# Designing a minibinder against Rof

The target is Rof, a transcriptional antiterminator from Gammaproteobacteria.

Target sequence: MTDRPDNDDYRPISCERYAELELHIMHARRLRVAWRTPQGQHIDTLIPEDLHTRDGAEYLVARNRLGEAFIIRLDQLQRFRPL

Starting binder sequence: MKKERSKEEEEALEQIIELMPLLKELLKLGLISKSKVKKIVRRLKRRYPRYGPIIDRFLEELMKELQ

Co-folded model of the target and the binder:
């Protein structure tokens, strides 16, 4: 087991953005989401399902129209827009 | 706390306060369950531990009004 903290570079998003995600989850609102990981830029249309905290970071749990699951660290979200 | 009024902290509190009446409205309309509200409140308290007592008071008031 490593001695290094996981996600020590994570920075929490603003309360406003967190609350917006909570509202979109409550309403199952489809979102156009853009996010960036070390592997590159990602864009999809997702239905947000939950917020999850693990290893010191917060994640959006979401699915696309094909039912594929996505778990996106909140500070990697660049933009999300309700459709 | 003297300097706890940072812009970020004040904005966080305002957003939390604004979310509570919305949860109340959705619960009264039957669009969201009591268990879902408790889950959201738990996430908010974990995310903003400094505002835990205020969040608890809002939840208590909300549950009283639904009785």
């Amino acid at each position: 087991m490593t001695d290094r903290p996981d996600n020590d570079d994570y920075r929490p998003i603003s309360c406003e953005r967190y609350a917006e995600l909570e509202l979109h989850i409550m309403h199952a609102r489809r979102l156009r989401v853009a996010w960036r990981t070390p592997q590159g830029q990602h864009i999809d249309t997702l239905i947000p399902e939950d917020l999850h905290t693990r290893d010191g970071a917060e994640y959006l749990v979401a699915r696309n129209r094909l039912g594929e699951a996505f778990i996106i660290r909140l500070d990697q979200l660049q933009r999300f827009r309700p459709l | 706390m003297k300097k706890e009024r940072s812009k970020e902290e004040e904005e966080a509190l305002e957003q939390i306060i604004e979310l509570m009446p919305l949860l109340k409205e959705l619960l009264k309309l039957g669009l969201i369950s009591k268990s879902k509200v408790k889950k959201i409140v738990r996430r908010l308290k974990r995310r903003y531990p400094r505002y835990g007592p205020i969040i608890d008071r809002f939840l208590e008031e909300l549950m009283k009004e639904l009785q």

All structures and changes in binding described here are computational predictions, not experimental observations.

## The binder's two helices

What happens when the starting binder, our first parent, receives the swap K to Y at position 39, in helix 2?

Result: The modelled interaction gets weaker, so the parent stays. Its K39 forms a salt bridge with the target's D50, which neutral tyrosine cannot do. Losing that charge pair is a plausible cause, although the mutant has no reliable pose to confirm it.

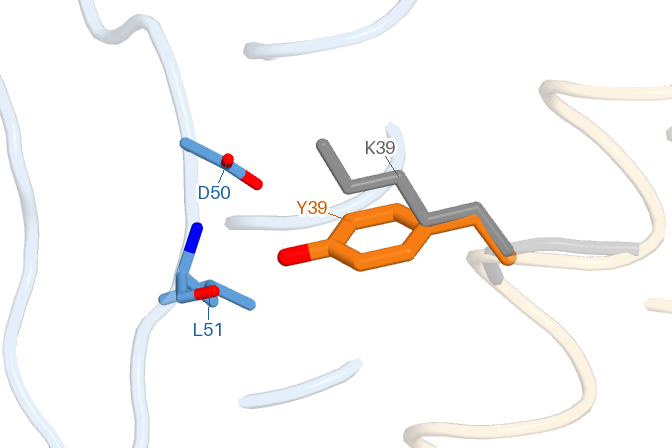
K to Y at binder position 39, overlaid on the parent's pose near D50 and L51, with the old side chain gray, the new one orange and target residues blue. Only one of the repeated predictions is pictured each time, with dashes for its possible hydrogen bonds; some don't hold up in repeat predictions, and the text doesn't count them.

How does the binder respond to L to M at position 23, in helix 1?

Result: The modelled interaction gets stronger, and this mutant becomes the parent. Both side chains rest against the target's M26, but flexible methionine may let the helices settle differently. The binder's L19 now reaches the target's A19, and its K36 packs against the target's I25 and hydrogen bonds to that residue's backbone. In exchange, the binder's L22 and I40 lose packing against the target's L23 and E22 respectively, and its Y48 loses a hydrogen bond to the backbone of the target's C15.

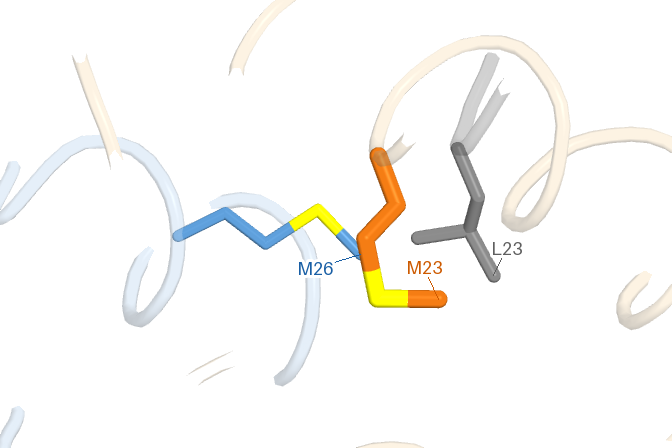
L to M at binder position 23, beside the target's M26.

## Around the target's C15 and Y18

What does Y to F at position 48, in the loop after helix 2, do?

Result: It weakens the modelled interaction and is dropped. The parent's Y48 lies against the target's C15, while phenylalanine touches both C15 and Y18. The contacts do not explain the decline, since the hydroxyl being removed makes no hydrogen bond to the target in this parent.

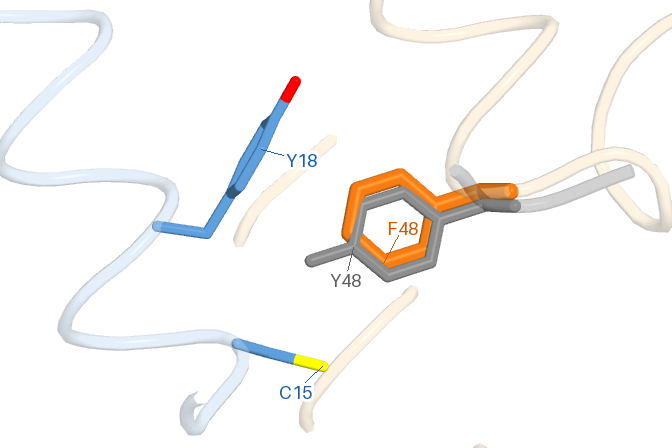
Y to F at binder position 48, with the target's C15 and Y18.

How does a mutant with Q to W at position 15, in helix 1, fare?

Result: The modelled interaction is weaker, leaving the parent in place. The binder's Q15 fits against C15, E16 and A19 on the target's helix. A rigid indole may be too bulky for that spot, but the mutant's placement is uncertain.

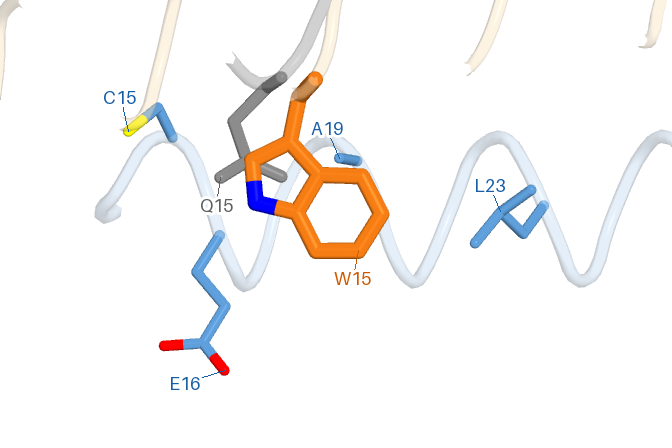
Q to W at binder position 15, near the target's C15, E16, A19 and L23.

What follows from R to K at position 47, in helix 2?

Result: The modelled interaction gets much weaker, and the swap is discarded. The parent's R47 hydrogen bonds to the backbone of the target's I13, packs against Y18 and E58, and forms a salt bridge with E58. Lysine keeps the charge but lacks the flat guanidinium group, which probably lets arginine serve several partners at once. No dependable pose emerges for the mutant.

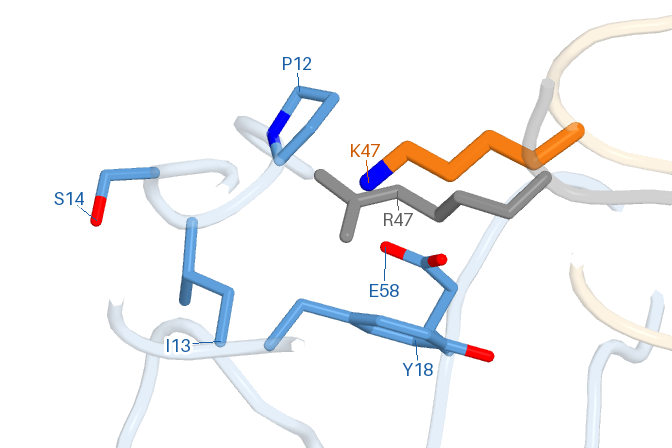
R to K at binder position 47, overlaid on the parent's pose among the target's P12, I13, S14, Y18 and E58.

## Along the target's helix and its flanks

What is the effect of K to R at position 36, in helix 2?

Result: This mutant has a weaker modelled interaction and is set aside. The parent's K36 lies against the target's I25 and donates a hydrogen bond to its backbone. Arginine's broader tip may fit that arrangement poorly, though the mutant's pose is too uncertain to tell.

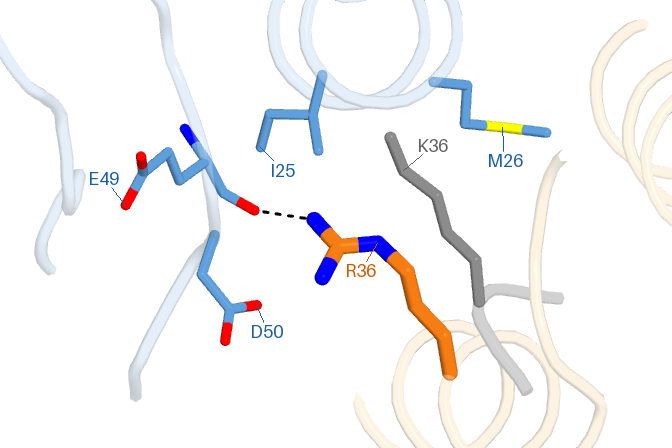
K to R at binder position 36, near the target's I25, M26, E49 and D50.

What if Q to L at position 15 is combined with R to K at position 47?

Result: The modelled interaction becomes much weaker, and neither swap is kept. With no trustworthy pose, it is unclear what remains of Q15's packing on the target's helix or R47's links to the target's I13, Y18 and E58. The lysine swap already causes a large decline alone, so this mutant says little about leucine at 15.

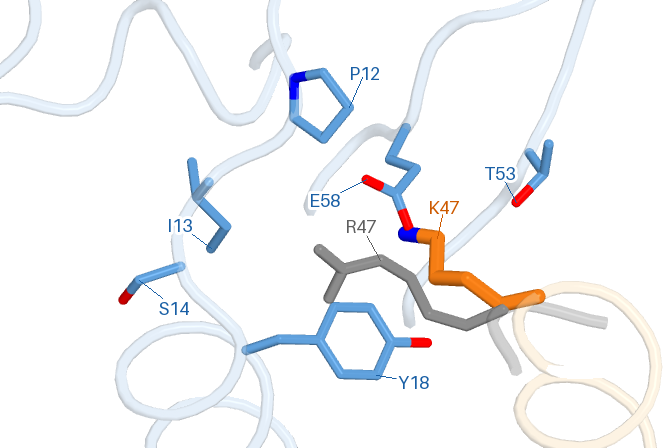
R to K at binder position 47 in the double mutant, overlaid on the parent's pose near the target's P12, I13, S14, Y18, T53 and E58.

How do L to F at position 19, in helix 1, and R to H at position 46, in helix 2, work together?

Result: The pair makes the modelled interaction much weaker, so the parent stands. Its L19 nestles among the target's A19, E22, L23 and M26, and its R46 rests on the target's T53. Phenylalanine could crowd the first site, and histidine could fall short of the second. The mutant cannot be placed with confidence, and neither swap can be singled out.

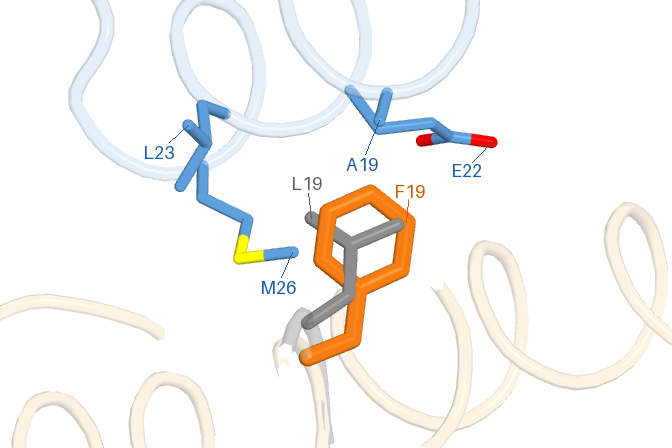
L to F at binder position 19, among the target's A19, E22, L23 and M26.

What comes of L to E at position 22, in helix 1?

Result: The modelled interaction gets much stronger, making this mutant the parent. The old leucine only grazes the target's L23. Glutamate packs against that residue and adds a hydrogen bond to the target's H27. It probably suits this spot because its carbon stem can cover a nonpolar surface while its carboxylate reaches a polar partner.

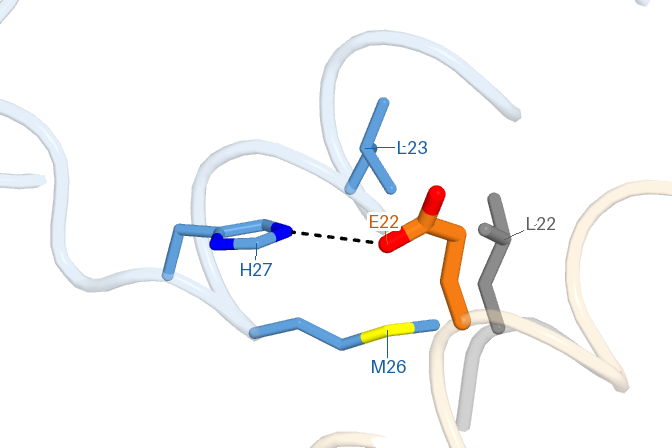
L to E at binder position 22, with the target's L23, M26 and H27.

## Both ends of the target's helix

What does the binder make of R to Q at position 47?

Result: Its modelled interaction is much weaker, and arginine stays. Glutamine can hydrogen bond, but it is shorter and cannot form R47's salt bridge with the target's E58; the mutant also lacks a credible pose. Taken with the lysine result, this suggests that neither charge nor polarity is enough without arginine's reach and shape.

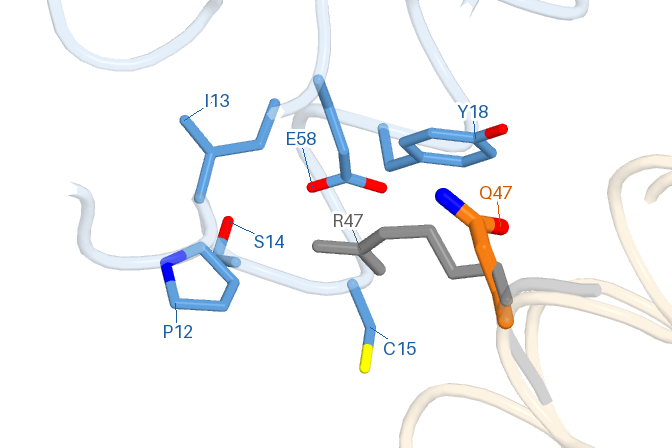
R to Q at binder position 47, overlaid on the parent's pose near the target's P12, I13, S14, C15, Y18 and E58.

What happens with L to A at position 29, in helix 1, plus I to V at position 40, in helix 2?

Result: The modelled interaction strengthens, and both swaps pass into the new parent. Position 29 makes no lasting contact with the target before or after. V40 touches the target's M26 as isoleucine did, while the binder's L19 loses its contact with M26. These contacts do not account for the gain. The smaller side chains may help the binder's helices settle together, but neither swap is tested alone.

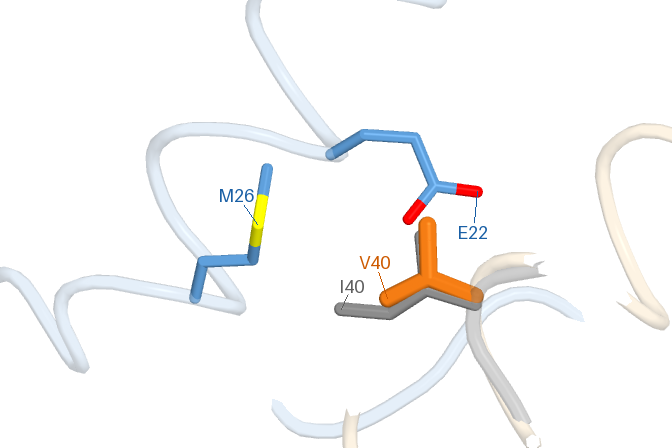
I to V at binder position 40, near the target's E22 and M26.

How does Y to F at position 48 behave in this parent?

Result: Again the modelled interaction gets weaker, and tyrosine is retained. Phenylalanine adds the target's Y18 to the existing C15 contact, but here the binder's R47 also stops packing against the target's E58. Disturbing that neighbour may contribute, though no such loss accompanies the earlier phenylalanine mutant.

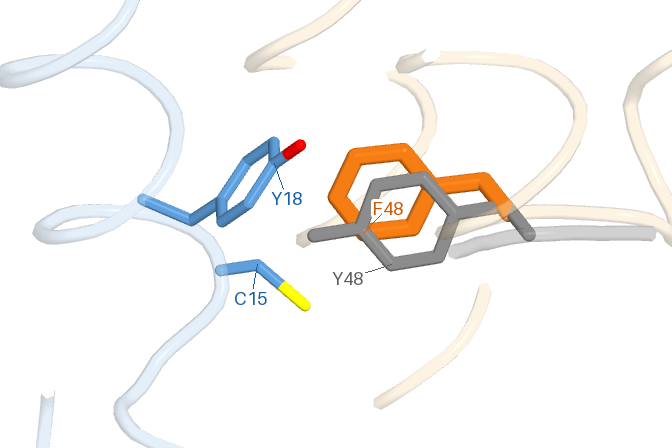
Y to F at binder position 48, beside the target's C15 and Y18.

What is the outcome of L to Q at position 26, in helix 1?

Result: A weaker modelled interaction leaves the parent unchanged. The binder's L26 packs against both M26 and H27 of the target, whereas glutamine keeps only H27. A polar amide is probably a poorer partner than leucine for the greasy methionine side chain.

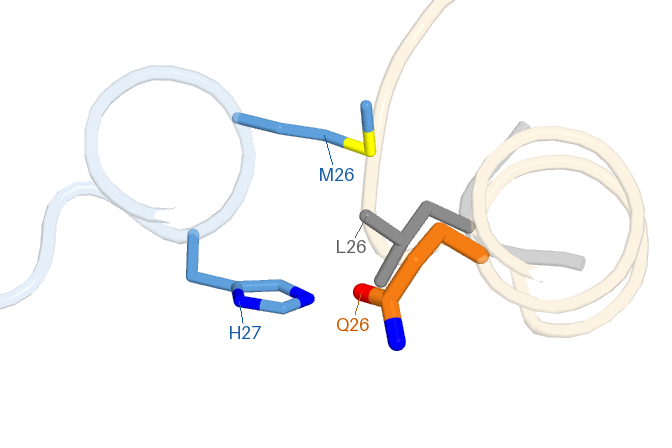
L to Q at binder position 26, with the target's M26 and H27.

What about A to N at position 12, in helix 1?

Result: The modelled interaction weakens greatly, so alanine remains. A12 just brushes the target's C15. Asparagine packs against it, but the binder's Q15 loses contact with the target's A19. The larger residue may nudge the helix away, and asparagine is also less favorable than alanine within a helix.

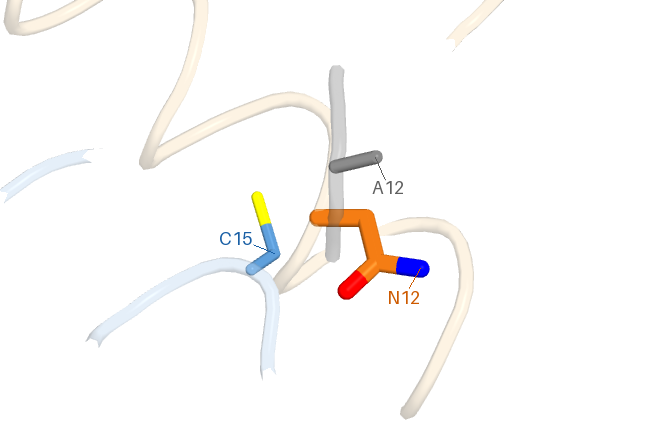
A to N at binder position 12, next to the target's C15.

## The binder's loops and the start of helix 1

How does I to L at position 32, in the loop between the helices, fare alongside Y to F at position 48?

Result: The modelled interaction gets weaker, and the pair is dropped. L32 keeps isoleucine's contact with the target's M26, and F48 once more touches the target's C15 and Y18. Phenylalanine is the likelier cause, since it produces a similar decline by itself.

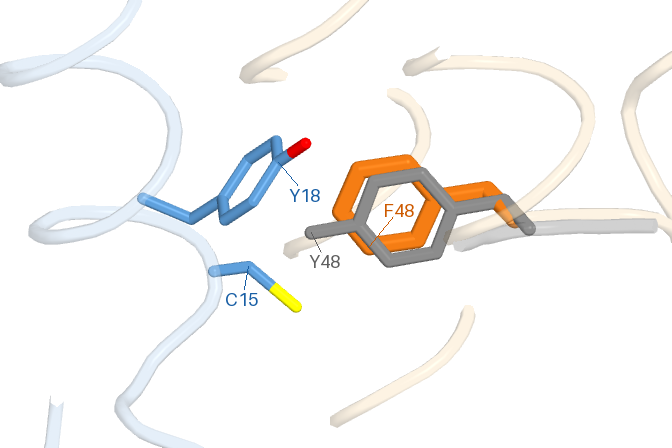
Y to F at binder position 48 in the double mutant, with the target's C15 and Y18.

What does I to L at position 32 do alone?

Result: The modelled interaction is about the same, and the parent is kept. Either side chain packs against the target's M26, so the site seems indifferent to where the chain branches. This supports attributing the previous decline to F48.

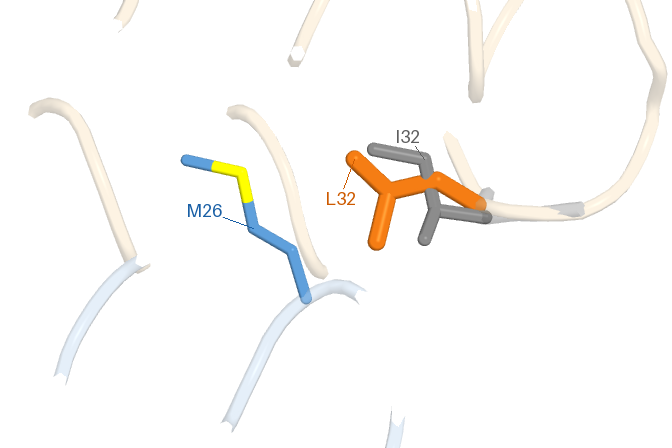
I to L at binder position 32, beside the target's M26.

And what if K to P at position 7, early in helix 1, joins I to L at position 32?

Result: The modelled interaction is essentially unchanged, and neither swap is adopted. L32 still meets the target's M26, while neither residue at position 7 has a stable contact with the target. Proline often disrupts helices, but may be tolerated this close to the start of one.

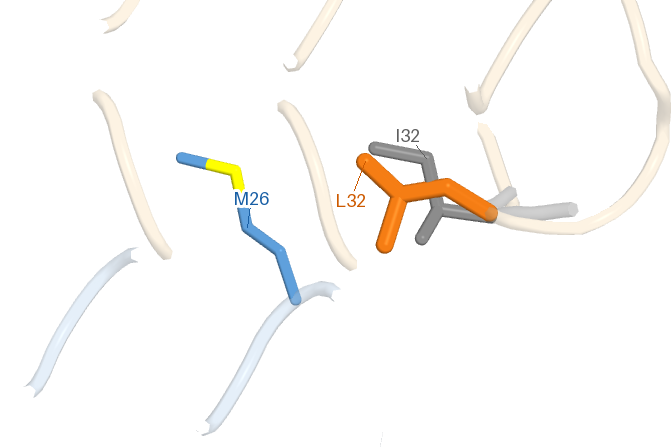
I to L at binder position 32 in the mutant that also carries P7, with the target's M26.

## What Rof wants from a binder

The best design carries L to E at position 22, L to M at position 23, L to A at position 29 and I to V at position 40. Its modelled interaction is much stronger than the starting binder's, and its interface is predicted with confidence.

Best design: MKKERSKEEEEALEQIIELMPEMKELLKAGLISKSKVKKVVRRLKRRYPRYGPIIDRFLEELMKELQ

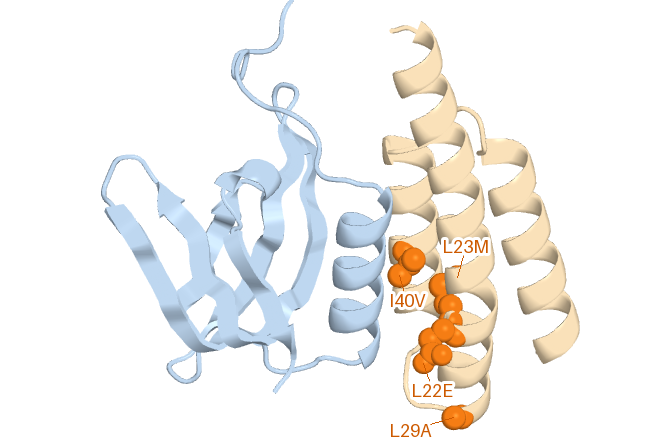
The whole complex, with the target pale blue, the binder pale orange and side chains that differ from the start shown as orange spheres.

The predictions favor a nonpolar cluster around the target's M26, supplied by the binder's M23, L26, I32 and V40, with leucine equally acceptable at 32. Beside it, they favor glutamate at binder position 22, which packs against the target's L23 and hydrogen bonds to H27. The binder's Q15 and L19 cover the target's helix from C15 to L23, and alanine is preferred to asparagine at binder position 12.

On helix 2, the predictions strongly favor arginine at 47, joining the target's I13 backbone, Y18 and E58, followed by tyrosine at 48 against C15. The binder's R43 forms salt bridges with the target's E22 and D50, though it is never varied, and R46 rests on the target's T53. Lysines at binder positions 36 and 39 do better than the replacements tried, although neither is among the best design's interface contacts.

The predictions argue against replacing the binder's R47 even with another positive residue, placing tryptophan at 15 or glutamine at 26, removing the hydroxyl of Y48, or combining F19 with H46. As F48 and N12 show, touching more of the target at one position need not strengthen the modelled interaction.